Client: The target is the bacterial sulfur reduction protein DsrE: MDEQKLLMIMTSGANTPTRCAAPFAMATVAAVMDSEVAMVFNMDGISLLKKGVAENVYALEGGMSALEFLRQAKEAGVSIYACAPALDLYHMTKADLIDEVDEVVGGAWVIEEGYESDMVLTF

The starting nanobody, numbered sequentially along its chain, is: EVQLVESGGGLVQPGRSLTLSCAASGSTVENRTMGWYRQAPGKQRELVAAIRALGTEYADSVKGRFTISRDNAKNSIYLQMNSLRPEDTALYYCARKPSFKPEYGYWGQGTQVTVSS

Predicted complex (target, then binder):
């Protein structure tokens, strides 16, 4: 079976907690189904990658935190990327990022990988 | 598992042409970044040509003489090599980048091209 390639662009973050569970769950499902999956975080989404943030973000009261969802996705093989311009916008450096982030990337990377992907989803 | 199998190499006289083929299995070639590298004895492996979703790139030494192409139906890429020169003599490898990675990670076994009188 040929591998499917999925790029997910996460623009939602700590300012919209209800949007911070399903994208990770869908990424996890895709990875379990043997797709190659990356999530790239831009705009408010970058806030979820800052140390100390995602563990306090809950889409559902009493449910899993965004960090728990992110770790499940990572464990399933999902790659995690941070957009460099978003770091600057949120006054972050690479040192502020959680350990689960694989690499800091630029806009050219996002466009190129999107053109190579079988599916691109934005949240 | 991604596998790449090159073919089409051989011994040819200067000025002639060859077409190299790379058949892929385990993954589609469509829109994927793939390339041809070569390694002459005692030299570093060098990029010859690359094909990406958005276009193609060529080493300066082959530009205008070599053409990389893709056939999605045959799940293959090709290298058309025209006006061959002795300095094109090398082992030619097909290569593919793993998804989302910047470096090539899947390699064929190579096919030898020898350009000699």
């Amino acid at each position: 079976m040929d591998e499917q390639k999925l790029l997910m662009i996460m623009t939602s973050g700590a300012n919209t907690p209800t949007r911070c569970a399903a994208p990770f769950a869908m990424a996890t499902v895709a990875a379990v189904m043997d797709s190659e999956v990356a999530m790239v975080f831009n705009m408010d989404g970058i806030s979820l990658l800052k140390k100390g943030v995602a563990e306090n973000v809950y889409a559902l009261e009493g449910g899993m935190s965004a960090l728990e969802f992110l770790r499940q996705a990572k464990e399933a093989g999902v790659s995690i990327y941070a957009c460099a311009p978003a770091l600057d916008l949120y006054h972050m450096t690479k040192a502020d990022l959680i350990d689960e982030v694989d690499e800091v990337v630029g806009g050219a990377w996002v466009i190129e990988e999107g053109y190579e992907s079988d599916m691109v989803l934005t949240f | 598992e991604v596998q790449l199998v090159e073919s089409g190499g051989g011994l040819v006289q200067p000025g002639r042409s060859l077409t190299l083929s790379c058949a892929a299995s385990g993954s589609t070639v469509e829109n994927r970044t793939m390339g041809w590298y070569r390694q002459a004895p005692g030299k570093q492996r060098e990029l010859v040509a690359a094909i990406r979703a958005l276009g193609t790139e060529y080493a300066d030494s082959v530009k205008g003489r070599f053409t990389i192409s893709r056939d999605n139906a045959k799940n293959s890429i090709y290298l058309q090599m025209n006006s061959l020169r002795p300095e094109d003599t090398a082992l030619y490898y097909c290569a593919r980048k793993p998804s989302f990675k910047p470096e090539y990670g899947y390699w064929g076994q190579g096919t030898q091209v020898t350009v000699s009188s």

Consultant: All structures and outcomes here come from comparing computed models of the interface, not from measurement.

Client: Trial 1 changes the binder's R to H at position 52, L to F at position 54 and F to W at position 100. What happens?

Consultant: A large predicted loss. In the parent, the best design so far, R52 forms a salt bridge with target E112, L54 rests on target Y115, and F100 nestles among target residues including L7, V37, Y81 and W109. Tryptophan may be too bulky there, but the variant cannot be placed reliably, so the cause is uncertain.

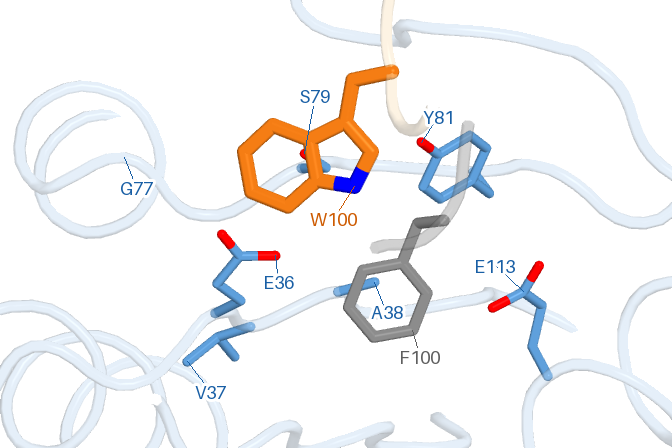
F to W at position 100, overlaid on the parent's pose, with the old side chain gray, the new one orange and target residues including V37, Y81 and E113 blue. Throughout, dashed lines are the polar contacts of just the one model drawn; the description keeps to bonds found in a majority of the models.

Client: Trial 2 has E to R at position 30, K to R at position 97, P to G at position 102 and G to D at position 105.

Consultant: It is less likely to bind, by the model. R97 gains salt bridges to target E113 and E116, but approaches the target's positive K5, and F100 loses its backbone hydrogen bond to target E113. The other substituted positions make no lasting contact, though glycine may loosen the CDR3 loop.

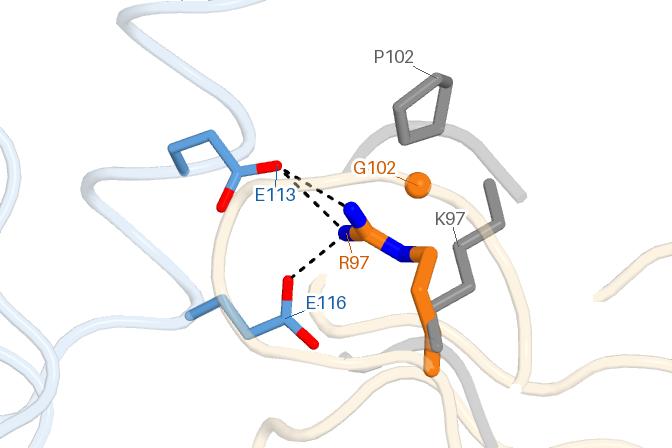
K to R at position 97 and P to G at position 102, with target E113 and E116.

Client: What about trial 3, G to I at position 26 and F to L at position 100?

Consultant: The predicted loss is large, with no dependable binding arrangement. G26 only grazes the target's N-terminus, whereas F100 is extensively packed, so losing the aromatic ring is the likelier cause.

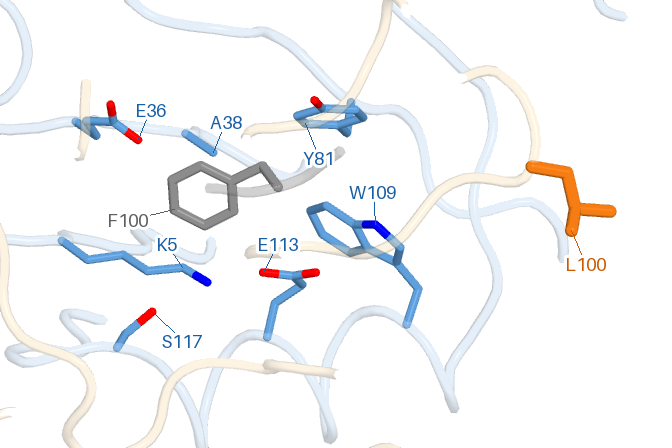
F to L at position 100, overlaid on the parent's pose, with target K5, Y81 and W109.

Client: Trial 4 combines G to A at position 26, L to W at position 54, F to Q at position 100 and Y to D at position 106.

Consultant: Binding becomes much less likely, by the model, which cannot settle on a complex. Polar glutamine probably suits F100's largely hydrophobic site poorly, although the substitution beside target Y115 could also matter.

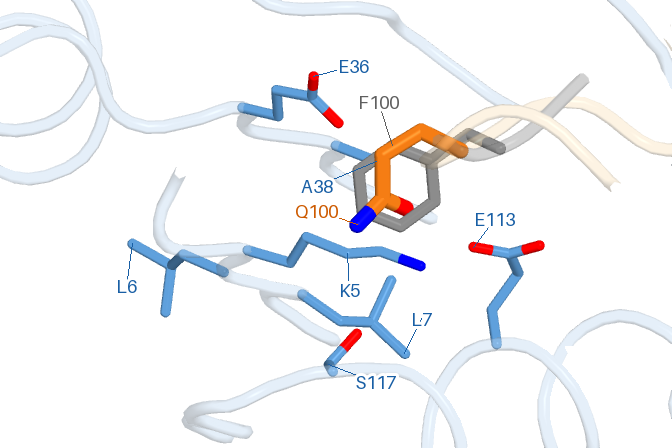
F to Q at position 100, with target L6, L7 and A38.

Client: And trial 5, F to I at position 100 and K to Q at position 101?

Consultant: Another large predicted loss, with no reliable placement. K101 only brushes target Y81. Isoleucine keeps position 100 hydrophobic but is branched, which suggests the site needs a flat ring's shape too.

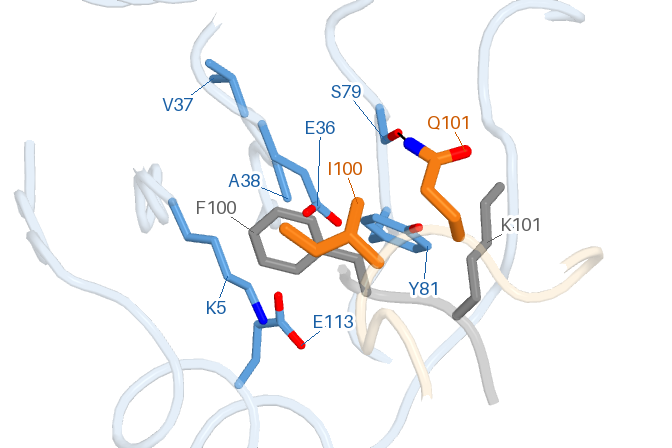
F to I at position 100 and K to Q at position 101, with target V37, S79 and Y81.

Client: Trial 6 brings E to D at position 57, P to A at position 98 and S to P at position 99.

Consultant: A predicted gain, making this the parent. P99 lies against target K5 and E36 as serine does, but without the hydrogen bond to E36. Positions 57 and 98 have no stable contact before or after. Proline may stiffen the backbone beside F100, though its effect is not isolated.

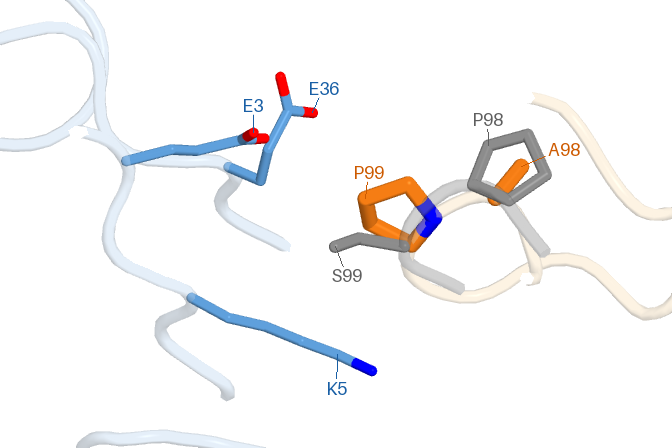
S to P at position 99 and P to A at position 98, with target E3, K5 and E36.

Client: How does trial 7 fare, with R to K at position 96 and Y to R at position 106?

Consultant: It is more likely to bind, by the model, and both substitutions carry forward. K96 makes a new salt bridge with target E3. R106 gives up tyrosine's faint touch on that residue, but extra positive charge may suit the target's acidic N-terminus.

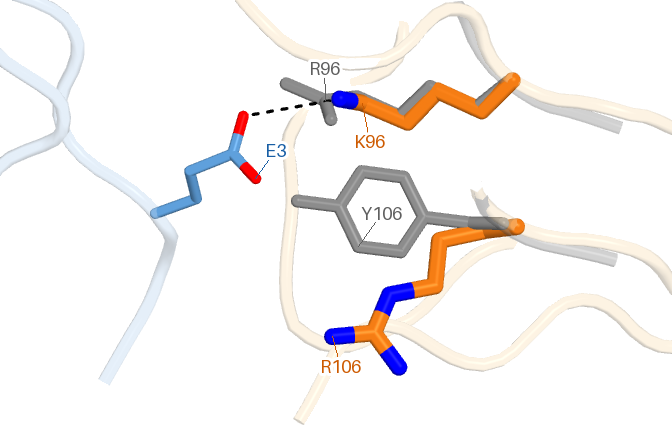
R to K at position 96 and Y to R at position 106, with target E3.

Client: Trial 8 has L to I at position 54 and F to P at position 100.

Consultant: The result is a large predicted loss and no trustworthy complex. Proline lacks both the aromatic ring and a backbone NH, so it probably disrupts packing and hydrogen bonding together. Isoleucine's effect beside target Y115 cannot be separated out.

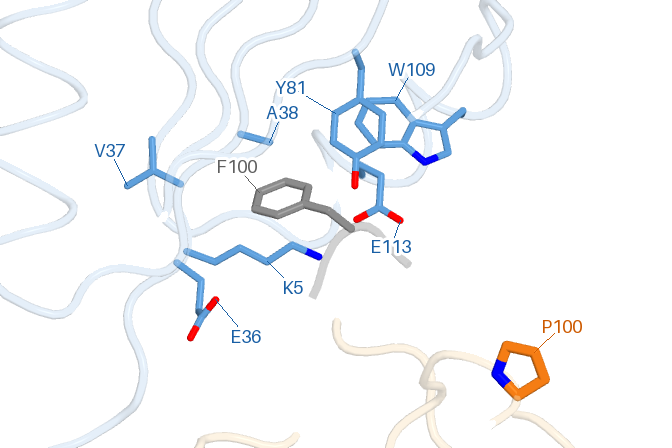
F to P at position 100, overlaid on the parent's pose, with target Y81, W109 and E113.

Client: What of trial 9, T to H at position 33 and K to W at position 101?

Consultant: By the model, it is far less likely to bind. T33's hydrogen bond to target E116 disappears, and histidine only skims that area. W101 gains packing against target D102, which apparently cannot offset losing the small hydroxyl or lysine's charge.

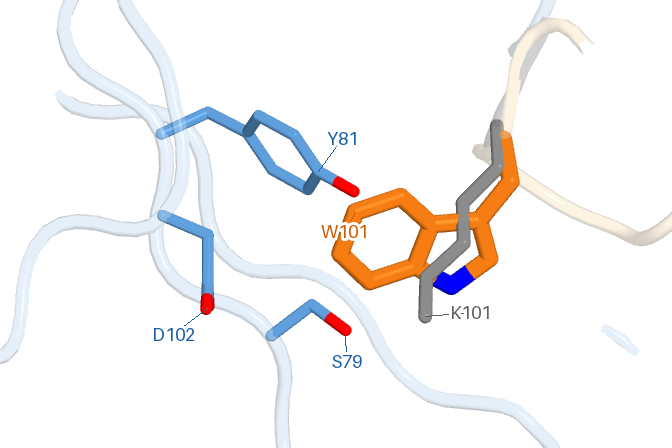
K to W at position 101, with target S79, Y81 and D102.

Client: Trial 10 makes T to H at position 28, A to L at position 53, P to Y at position 99 and F to E at position 100.

Consultant: A large predicted loss, with the binder's position unresolved. Glutamate would put a negative charge in F100's hydrophobic site, near target E36 and E113. That is a plausible cause, though the side chains packed at positions 53 and 99 also grow.

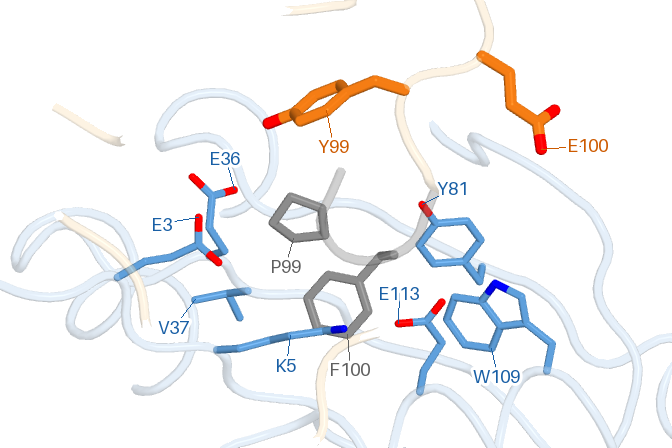
F to E at position 100 and P to Y at position 99, overlaid on the parent's pose, with target K5, E36 and E113.

Client: Trial 11 has N to T at position 31, R to K at position 32 and A to T at position 53.

Consultant: That gives a predicted loss. K32 keeps the salt bridge to target D118 but drops arginine's links to target E3 and the E116 backbone. The other positions keep their contacts, so arginine's broader hydrogen-bonding group may be what is missed.

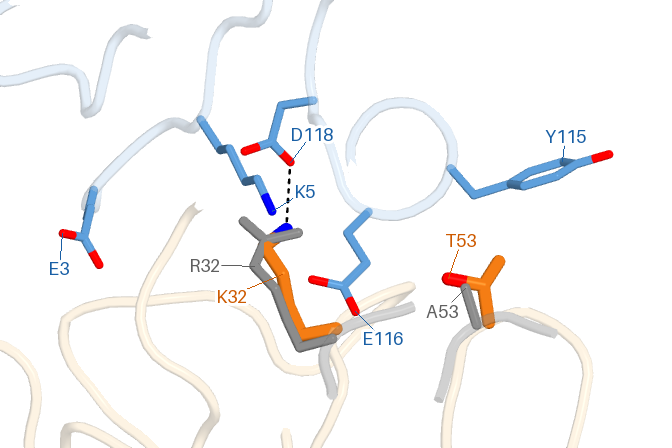
R to K at position 32 and A to T at position 53, with target Y115, E116 and D118.

Client: And trial 12, N to K at position 31 and P to Q at position 99?

Consultant: Binding is less likely, by the model. K31 adds a hydrogen bond to the target's S117 backbone, and Q99 to target K5. However, K97 loses the parent's salt bridge to target E116, and F100 its backbone bond to target E113, perhaps because the loop shifts without proline.

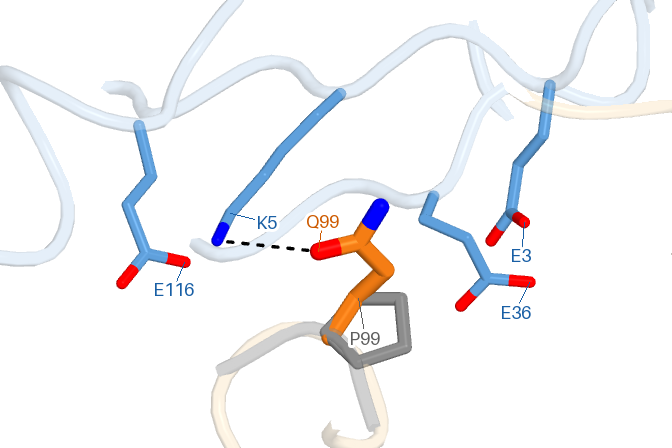
P to Q at position 99, with target K5, E36 and E116.

Client: Trial 13 combines E to R at position 30, K to G at position 96, K to R at position 97 and G to D at position 105.

Consultant: This is a predicted gain and becomes the parent. R97 keeps lysine's salt bridges to target E113 and E116, while G96 gives up target E3. In CDR1, N31, R32 and T33 add contacts with target Y115, K5 and E116 respectively, although F100 loses some. Three of these substitutions also appear in trial 2, so keeping P102, adding G96 or the different parent may explain the reversal.

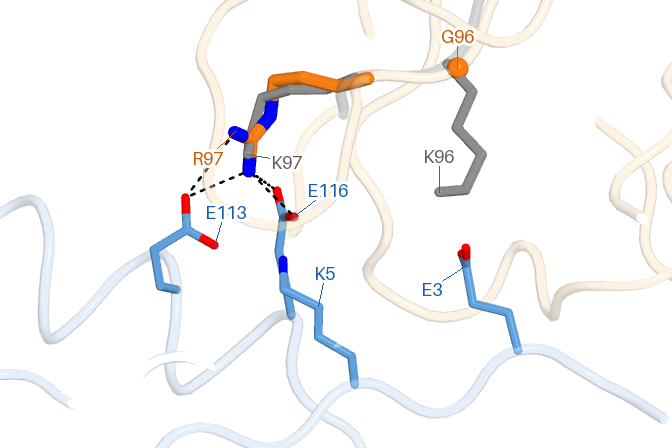
K to R at position 97 and K to G at position 96, with target E3, E113 and E116.

Client: Trial 14 makes G to E at position 26, R to T at position 32, T to H at position 33 and R to L at position 97.

Consultant: The predicted loss is large, and no convincing complex forms. The arginines that pair with target E113, E116 and D118 are gone, as is T33's hydroxyl, and glutamate would sit near target E3. Poor charge matching is a likely reason.

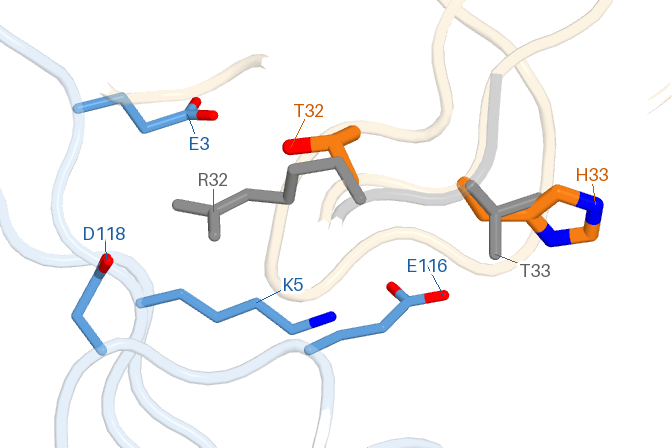
R to T at position 32 and T to H at position 33, overlaid on the parent's pose, with target E116 and D118.

Client: What about trial 15, P to S at position 99 and R to Y at position 106?

Consultant: It is much less likely to bind, by the model. Serine trades proline's packing against target K5 and E36 for a backbone hydrogen bond to K5. Tyrosine removes the salt bridge that R106 makes with target E3 in this parent. Either could be responsible.

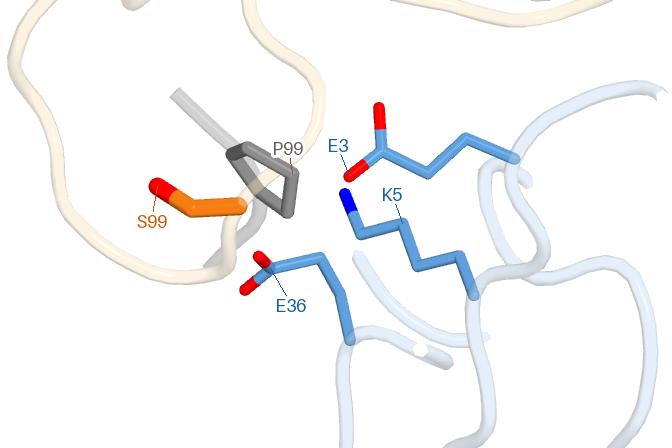
P to S at position 99, with target E3, K5 and E36.

Client: Trial 16 has T to Y at position 28 and R to H at position 52.

Consultant: A large predicted loss follows. Both positions only graze the target before and after, so their own contacts do not explain it. G26, N31 and R32 all lose contacts, suggesting that CDR1 shifts.

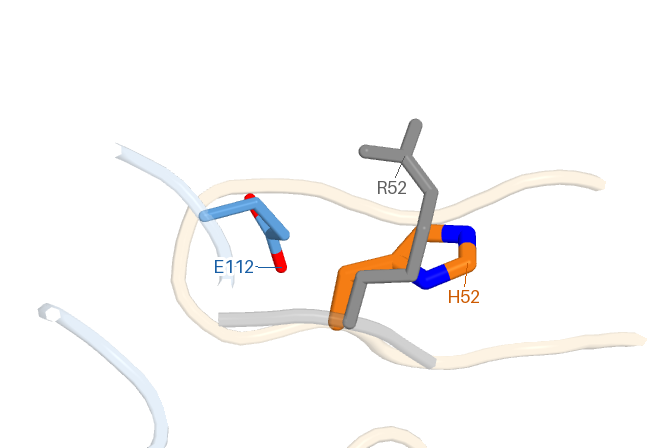
R to H at position 52, with target E112.

Client: Trial 17 brings A to R at position 53, P to S at position 99 and R to Y at position 106.

Consultant: By the model, binding is far less likely. R53 still leans on target Y115, but N31 and L54 lose their hold on it. Y106 hydrogen-bonds to target E3 in place of the salt bridge, and proline's packing goes. Trial 15 suggests those last two substitutions suffice for the loss.

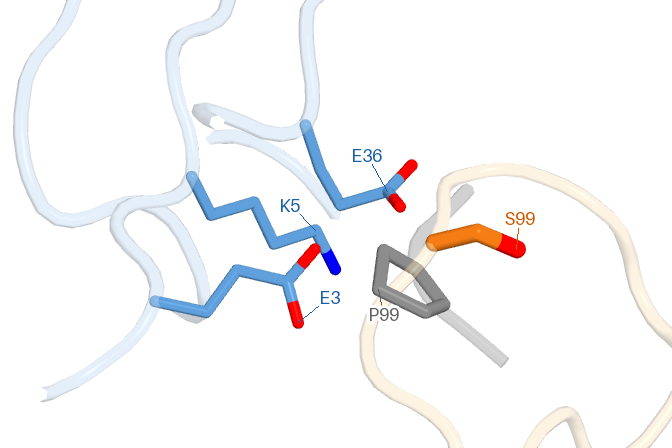
P to S at position 99, shown with target E3, K5 and E36.

Client: Trial 18 makes S to I at position 27, R to K at position 32, T to S at position 33 and F to Y at position 100.

Consultant: It comes out as a predicted loss. Y100 keeps most of the ring's packing and adds hydrogen bonds to target S117 and the L6 and L7 backbone. S33 still bonds to target E116, but K32 loses that residue's backbone, and I27 stays peripheral. The cost may lie in the lysine or in burying tyrosine's hydroxyl.

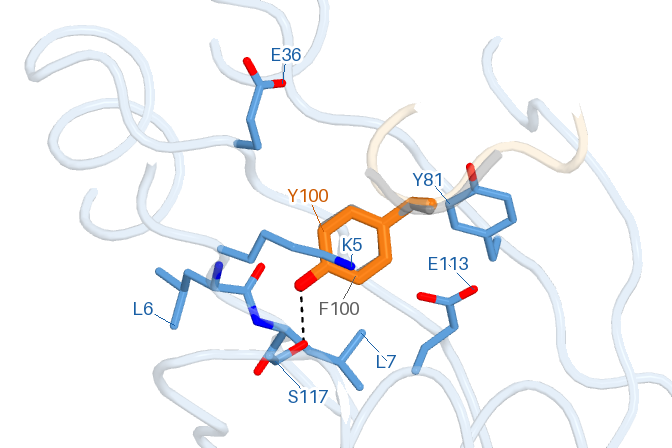
F to Y at position 100, with target L6, L7 and S117.

Client: And trial 19, G to H at position 26 and R to Y at position 97?

Consultant: A large predicted loss, without a reliable placement. Tyrosine cannot replace R97's salt bridges to target E113 and E116, and histidine may disturb G26's backbone hydrogen bond with target E3.

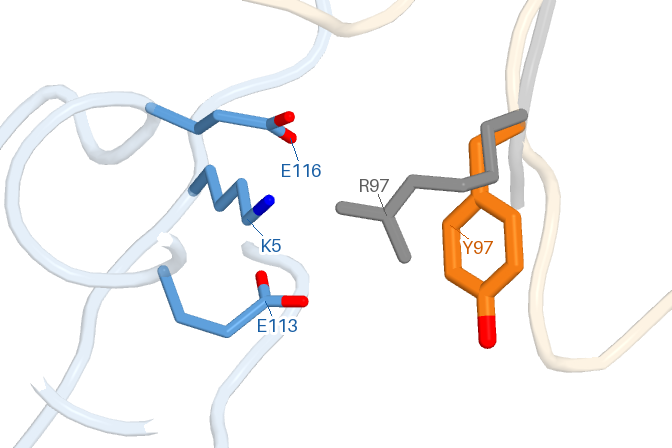
R to Y at position 97, overlaid on the parent's pose, with target K5, E113 and E116.

Client: Which design is best overall?

Consultant: That of trial 13, which builds on trials 6 and 7 for a large predicted gain over the start: EVQLVESGGGLVQPGRSLTLSCAASGSTVRNRTMGWYRQAPGKQRELVAAIRALGTDYADSVKGRFTISRDNAKNSIYLQMNSLRPEDTALYYCAGRAPFKPEYDRWGQGTQVTVSS

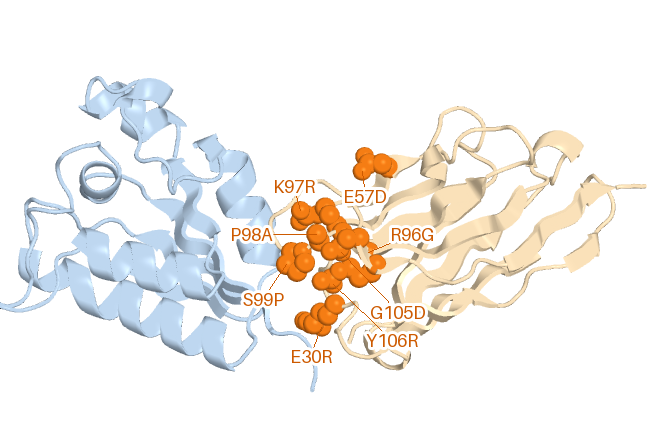
The final complex, target pale blue and binder pale orange, with side chains that differ from the start as orange spheres.

Client: What does this target want from a binder?

Consultant: The predictions favor phenylalanine at position 100, seated among target L7, V37, A38, Y81 and W109, with proline beside it at 99. Every variant replacing F100 fares worse, the tyrosine one least, though all carry other substitutions.

Around that anchor, they favor arginines at 32, 97 and 106, facing the target's acidic D118, E113, E116 and E3. They also favor a small hydroxyl at 33 for target E116, glycine at 26 beside target E3, and A53 and L54 against target Y115. They disfavor aliphatic, nonaromatic polar or oversized residues at 100, histidine at 33, and removing the positive charges that meet the acidic patch. New hydrogen bonds alone do not ensure a predicted gain.